# Designing an antibody Fv against an Icd-like protein

The target is the host cell division inhibitor Icd-like protein from Enterobacterales.

Target sequence: MSNITTAPQRFTFLFLAVVRANPQAHPHREQITAISEREARSLLAGRFVLVFAGRLPVLGEIHA

Starting Fv, numbered sequentially along each chain: VH: QVQLVQSGAEVKKPGSSVKVSCKASGGSSSIGYAVISWVRQAPGQGLEWMGGIIPGLDYINYAQKFQGRVTITADESTSTAYMELSSLRSEDTAVYYCARRGSLNGMDVWGQGTTVTVSS VL: DIQMTQSPSSVSTSVGDRVTITCRASQDIEDKLAWYQQKPGKAPKLLIYDADILQSGVPSRFSGSGSGTDFTLTISTLQPEDFATYYCQQSFDYPSTFGGGTKVDIK

Computed backbone of the complex, before any changes:
Amino acid sequence: MSNITTAPQRFTFLFLAVVRANPQAHPHREQITAISEREARSLLAGRFVLVFAGRLPVLGEIHA
Amino acid sequence: QVQLVQSGAEVKKPGSSVKVSCKASGGSSSIGYAVISWVRQAPGQGLEWMGGIIPGLDYINYAQKFQGRVTITADESTSTAYMELSSLRSEDTAVYYCARRGSLNGMDVWGQGTTVTVSS
Amino acid sequence: DIQMTQSPSSVSTSVGDRVTITCRASQDIEDKLAWYQQKPGKAPKLLIYDADILQSGVPSRFSGSGSGTDFTLTISTLQPEDFATYYCQQSFDYPSTFGGGTKVDIK
């Protein structure tokens, strides 16, 4: 088994978030681990309006 | 509709500093809900991202080229962001823009630009 | 830093022509690419974000495509108001970076 399947690089995505149900709510931080911003948004956007703030690689995962 | 209004043109000597303001108004104008970026354009040249601030997270990032010379701040109570560039040189002559990015992944609102001229 | 290489640097063209502008990233940026239009003396205007999503109020003759490293802006039927300079921008990683621009001039 020389062809090691590389796992997709996962990132911790940081968002500025406002609860959709209350647009007057103070913005706050939301974080989630995913393989892409699109996936991260799909998991959170039902509850929040999201502004992308950054991504950090998950510790110990390296893509070659 | 959110608008960004910048401070007026500046003429500066080499070695001095300039501070440009960017005030958000209209619509949902709080800068706490957005990323405010600073982008400059030297005469006849392209666009260059300098840095950005996310006031709602108190989060700031600078392009390495400007690290140590640029300071970006924001005052949520006045809906105003600031960019200060120190140790000015002639190559800092440019139009300086502020731009907003909200939930869409593009800078959808831009200030009118502030011309900074550095001459001896 | 992620370099964005934009081509061509200029194009001479006529009203009604199809115009294609390309942008290549020095590494995979997923779909985190935006396109801007800039006219002389004016601030840039957002046309497209996330590679292929048209900004509200932008005419449908503008379209974007691509992912990963290769991206294209297309103007299907050039109008007189489309003579301008166009820039791509990546927002995948800090620092955000722009392409060098493509000037679209009247032939």

Every structure and binding effect described here is computed rather than measured.

## The heavy-chain loops and CDR-L3

Is H:I54L/L:S91Y/L:F92Y, where H: and L: mark the binder's heavy and light chains, expected to keep, gain or lose binding?

Prediction: Likely to keep it. In CDR-H2, H:L54 retains isoleucine's contacts with target L16 and A53 and adds V51 (target residues carry no prefix). In CDR-L3, L:Y91 still only grazes F52, while L:Y92 preserves the packing and backbone hydrogen bond with R55. Elsewhere, H:Y59 reaches A53 and H:N105 loses its hydrogen bond to R41. The starting design remains the running best.

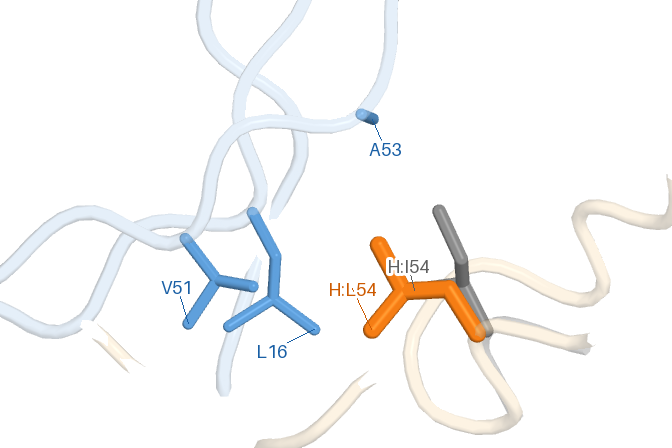
H:I54L beside target L16, V51 and A53, with the old side chain gray, the new one orange and target residues blue. The close-ups each come from a single predicted structure, whose polar contacts are dashed; the discussion ignores those that don't recur across predictions.

Is H:G56L/H:R101L/L:F92T harmful or helpful to the complex?

Prediction: Very harmful, and the design is dropped. Beforehand, H:G56 brushes L16, H:R101 in CDR-H3 hydrogen-bonds to the F52 backbone, and L:F92 lies against R55. The variant cannot be placed reliably on the target, so its contacts are unknown. Losing a flexible glycine, a hydrogen-bond donor or an aromatic ring could each contribute.

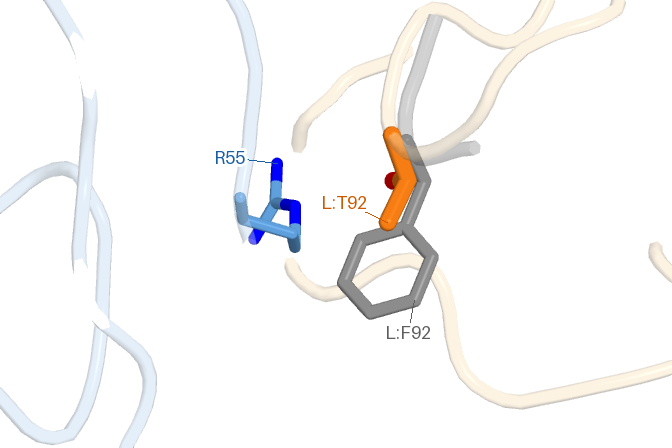
L:F92T near target R55, with the variant laid onto the earlier design's pose.

What would you expect from H:Y33M in CDR-H1?

Prediction: Stronger binding, probably. Tyrosine touches V18 and P27 and hydrogen-bonds to the A25 backbone. Methionine gives up that bond, keeps V18 and P27, and adds L16, A17 and V49. Its flexible, nonpolar side chain seems to fit these hydrophobic strand residues better than a rigid ring does. This becomes the running best.

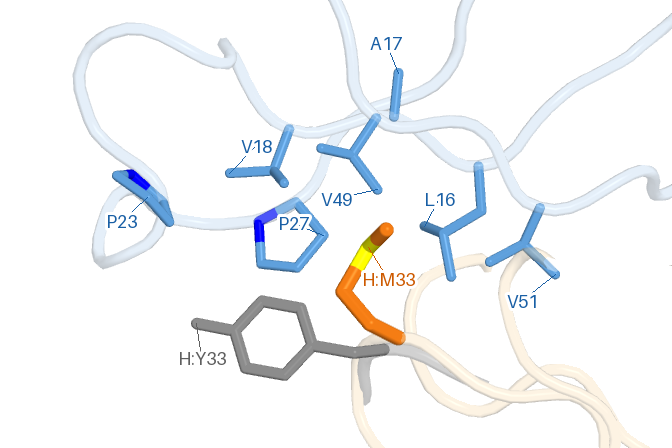
H:Y33M among target L16, A17, V18, P27 and V49.

Should H:S103G in CDR-H3 keep, gain or lose binding?

Prediction: Likely to lose binding, so serine stays. Glycine retains the backbone hydrogen bond to R41, but H:N105 loses its own bond to that helix residue. The same loss is tolerated in the first design, so it is an incomplete explanation. Glycine may also make the loop too mobile.

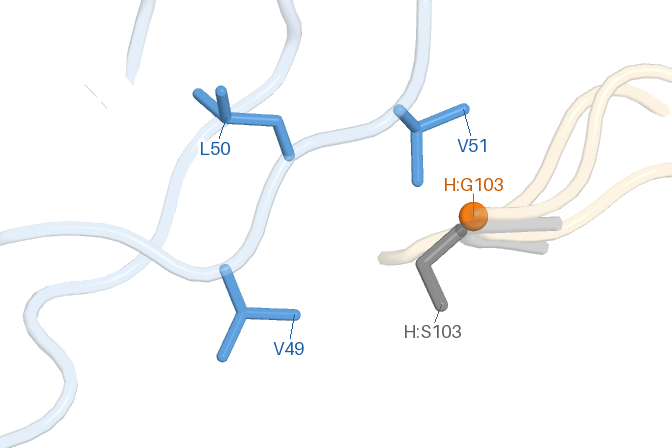
H:S103G near target V49, L50 and V51.

Does H:L57E in CDR-H2 help or harm the complex?

Prediction: It harms it, and leucine is kept. Leucine rests against L14, L16 and R29. Glutamate still touches R29, gaining a salt bridge and a backbone hydrogen bond there, but abandons both target leucines. The charge pair apparently cannot repay the lost hydrophobic cover.

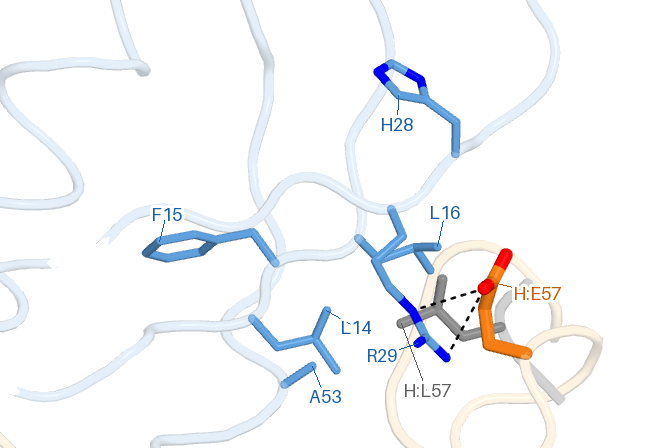
H:L57E with target L14, L16, H28 and R29.

What would happen if the binder carried H:G32L/H:Y59K/H:S103T?

Prediction: Expect stronger binding. H:L32 settles against loop residues H26 and P27, where glycine offers almost no contact. H:K59 reaches L14, whereas tyrosine has no steady partner, and H:T103 keeps the backbone bond to R41. Elsewhere, L:E30 gains a salt bridge with R55 and L:F92 meets F11, while H:M33 leaves A17 and the hydrogen bonds from H:N105 to R41 and L:Y94 to A53 disappear. The added packing plausibly helps, though no mutation can be credited alone. All three enter the running best.

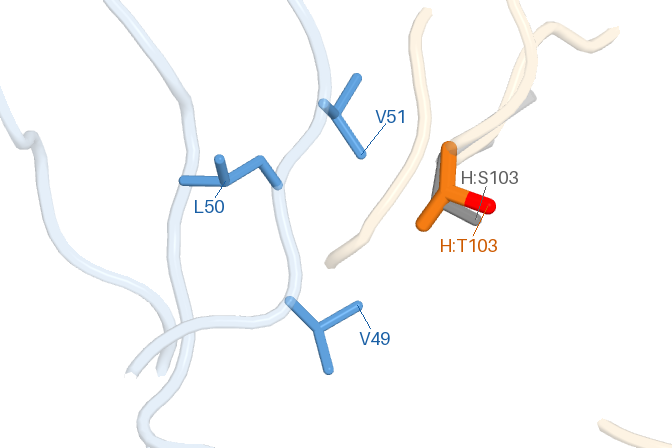
H:S103T beside target V49, L50 and V51.

## Around the target strand from V51 to R55

Is L:S91T/L:Y94F likely to keep, gain or lose binding?

Prediction: Likely to gain binding, and both mutations are carried forward. L:T91, like serine, only skims F52. L:F94 lies against A53 and G54, where tyrosine now hardly reaches A53. Removing the hydroxyl may let the ring settle over these small residues, although the threonine could also contribute.

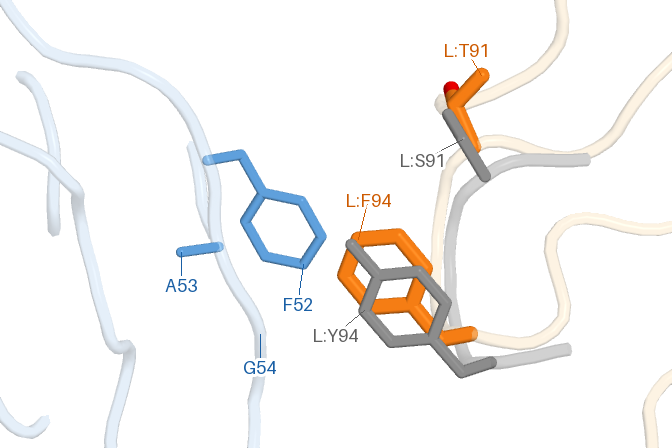
L:S91T/L:Y94F beside target F52, A53 and G54.

Is H:V35L/H:R101Q/L:E30D harmful or helpful?

Prediction: Neither; roughly neutral, so the running best stands. H:L35 stays at the margin of the interface. H:Q101 lacks arginine's bond to the F52 backbone, and the shorter L:D30 in CDR-L1 loses the R55 salt bridge and most of its contact with S36. New packing of H:M33 with A17 and L:F94 with F52 may compensate, or those polar contacts may be worth little.

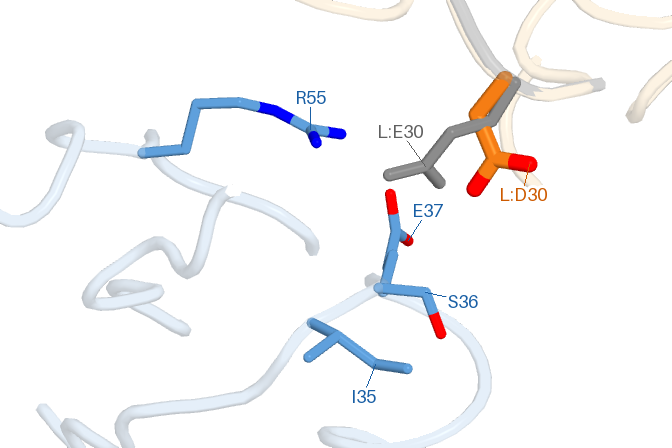
L:E30D with target S36, E37 and R55.

What would you expect if L:S96F were applied to CDR-L3?

Prediction: Roughly unchanged binding. Serine has no steady partner, whereas phenylalanine meets F52, and L:D93 also comes against R55. The extra contacts bring no clear benefit, for reasons they do not reveal, and the mutation is left behind.

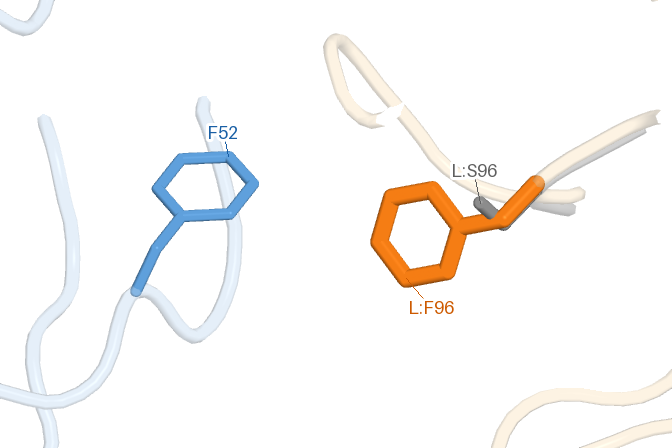
L:S96F next to target F52.

## CDR-H1 and CDR-L2

Would H:I36Y keep, gain or lose binding?

Prediction: Likely to keep it. Neither isoleucine nor the larger tyrosine makes lasting contact with the target from this CDR-H1 position, so the ring presumably has nothing to engage. Isoleucine stays.

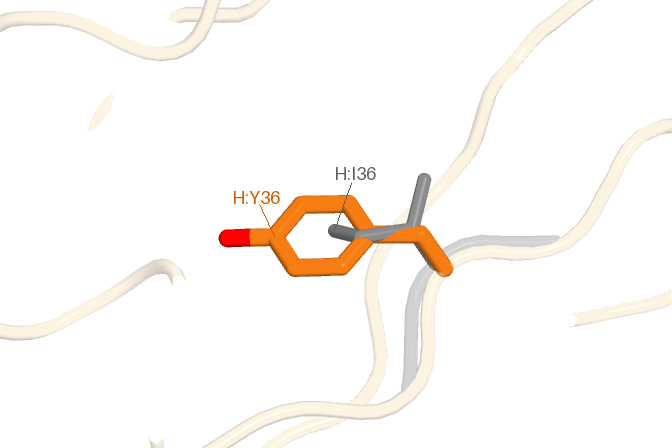
H:I36Y, with no target residue close enough to draw.

Does L:I53T harm or help the complex?

Prediction: Neither. This CDR-L2 side chain becomes smaller and more polar, but has no stable target contact in either form. The running best is unchanged.

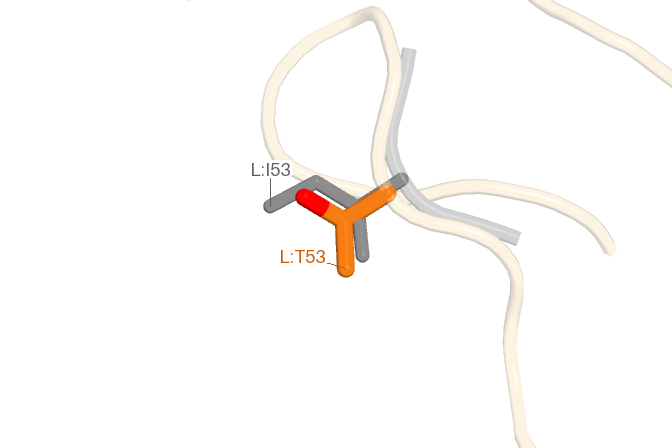
L:I53T, with no target residue within drawing range.

How would you expect binding to respond to H:S28I?

Prediction: Little change, and serine is retained. Neither residue engages the target from this part of CDR-H1, and added hydrophobic surface generally helps only when something buries it.

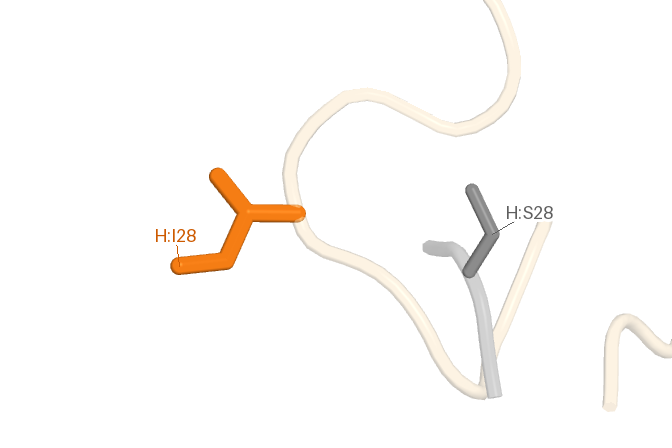
H:S28I, with the old binder laid onto the new pose and no target residue near enough to show.

Is H:I31F expected to keep, gain or lose binding?

Prediction: Likely to keep it. Although it adjoins H:L32, phenylalanine finds no more of a foothold on the target than isoleucine does. H:M33 regains A17 without evident benefit, and the mutation is not adopted.

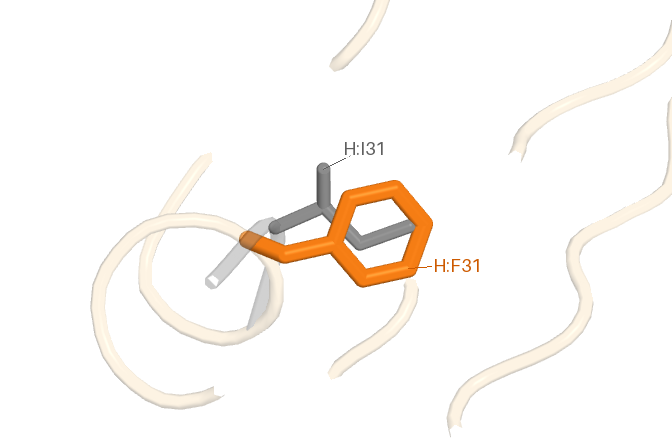
H:I31F, with no target residue close enough to appear.

## Facing the target's helix and strands

Is H:G102L/L:K32Y helpful or harmful?

Prediction: Very harmful, so both are discarded. H:L102, like glycine, only brushes V51. L:Y32 keeps lysine's packing against helix residue E37 and adds a hydrogen bond to the R38 backbone. However, H:M33 loses V49, L:F92 loses F11 and L:F94 loses G54. Such scattered losses suggest that added bulk shifts the fit, and removing a positive charge near E37 may also hurt. Neither mutation is tested alone.

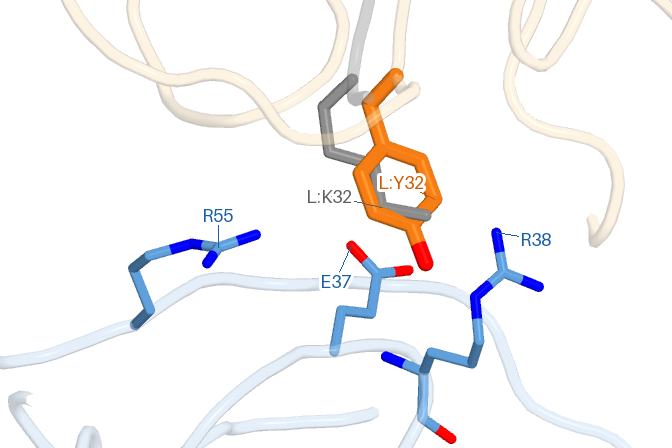
L:K32Y with target E37, R38 and R55.

What would you expect from H:L32V/H:I54L/H:K59Y?

Prediction: Weaker binding, likely, so the running best holds. The shorter H:V32 keeps P27 but misses H26. H:L54 preserves the L16 and A53 contacts, and H:Y59 just grazes A53, replacing a lysine that by now has no steady partner. L:F92 also loses F11, and L:F94 loses G54. Reduced reach toward H26 is a plausible cause, though it is not isolated.

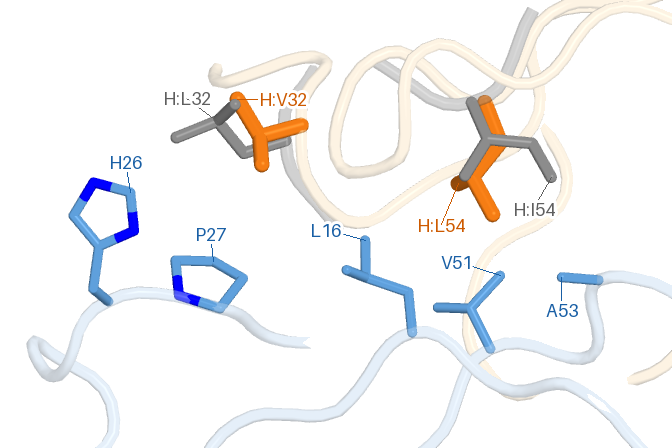
H:L32V/H:I54L with target L16, H26, P27 and A53.

Should H:V35L/L:S96F keep, gain or lose binding?

Prediction: Likely to keep it. H:L35 remains marginal near V51, and L:F96 again reaches F52. H:N105 regains its bond to R41 and L:D93 meets R55, but H:R101 loses its bond to F52 and L:F94 leaves G54. Gains and losses may cancel, and neither mutation is kept.

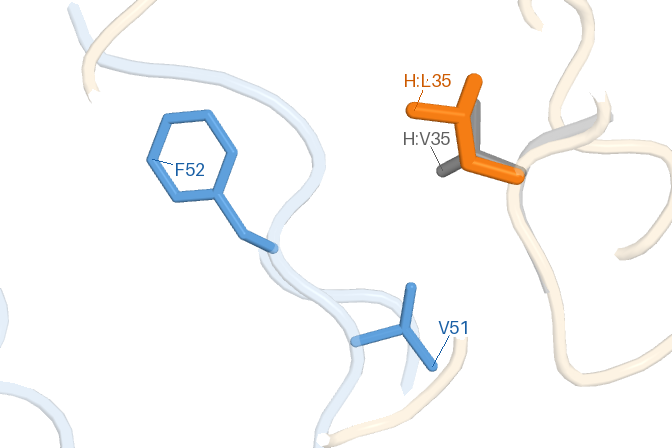
H:V35L near target V51 and F52.

Is H:A34G harmful or helpful to the complex?

Prediction: Neither; roughly neutral. Alanine and glycine both only skim L16 and V51, so the methyl group seems to contribute little. H:M33 picks up A17, and alanine stays.

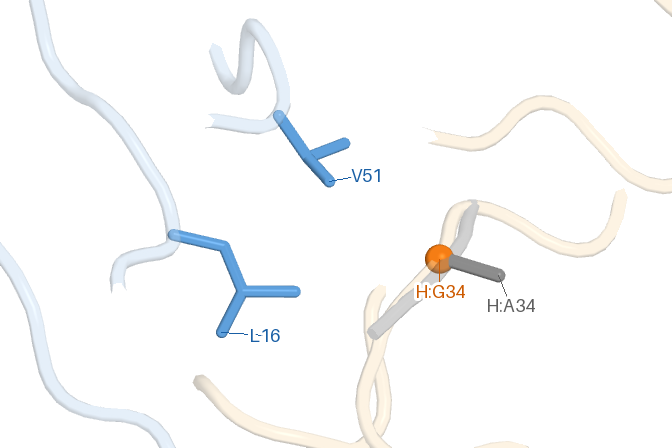
H:A34G near target L16 and V51.

## What this target wants from a binder

The overall best design is H:G32L/H:Y33M/H:Y59K/H:S103T/L:S91T/L:Y94F. It is predicted to be far better than the start, with a confidently modelled interface.

Final sequence: VH: QVQLVQSGAEVKKPGSSVKVSCKASGGSSSILMAVISWVRQAPGQGLEWMGGIIPGLDKINYAQKFQGRVTITADESTSTAYMELSSLRSEDTAVYYCARRGTLNGMDVWGQGTTVTVSS VL: DIQMTQSPSSVSTSVGDRVTITCRASQDIEDKLAWYQQKPGKAPKLLIYDADILQSGVPSRFSGSGSGTDFTLTISTLQPEDFATYYCQQTFDFPSTFGGGTKVDIK

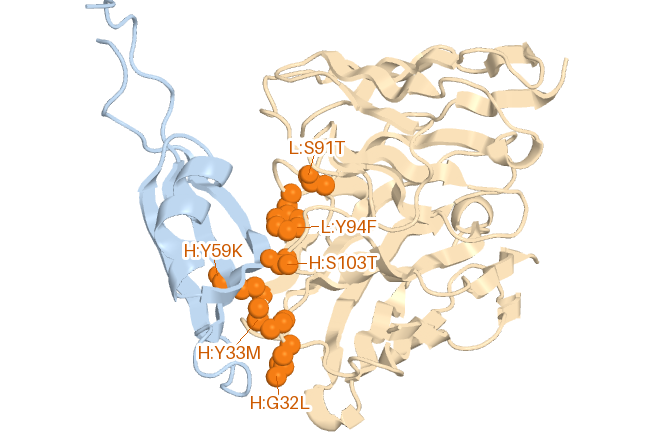
The whole final complex, with the target pale blue, the binder pale orange and side chains that differ from the start as orange spheres.

The predictions favor nonpolar cover over the target's strands and neighboring loop. The clearest cases are flexible H:M33 against L16, V18, P27 and V49, and aliphatic H:L57 against L14 and L16. Beside L16 and A53, H:I54 supplies another aliphatic side chain. Combined mutations also point to a leucine's reach at H:L32 for H26 and P27, and to aromatic rings at L:F92 for F11 and R55 and at L:F94 for A53 and G54.

Polar residues meet the charged helix in the model: acidic L:D31 pairs with R38, H:N105 and L:K32 engage E37, and H:T103 hydrogen-bonds to R41 and the L50 backbone. The links from H:R101 to F52 and L:E30 to R55 appear more negotiable.

The predictions argue against glutamate in place of H:L57 and glycine in place of H:T103. They also suggest caution with bulk at H:G56 or H:G102, although each is changed only alongside other mutations. Altering side chains that never reach the target offers little predicted gain.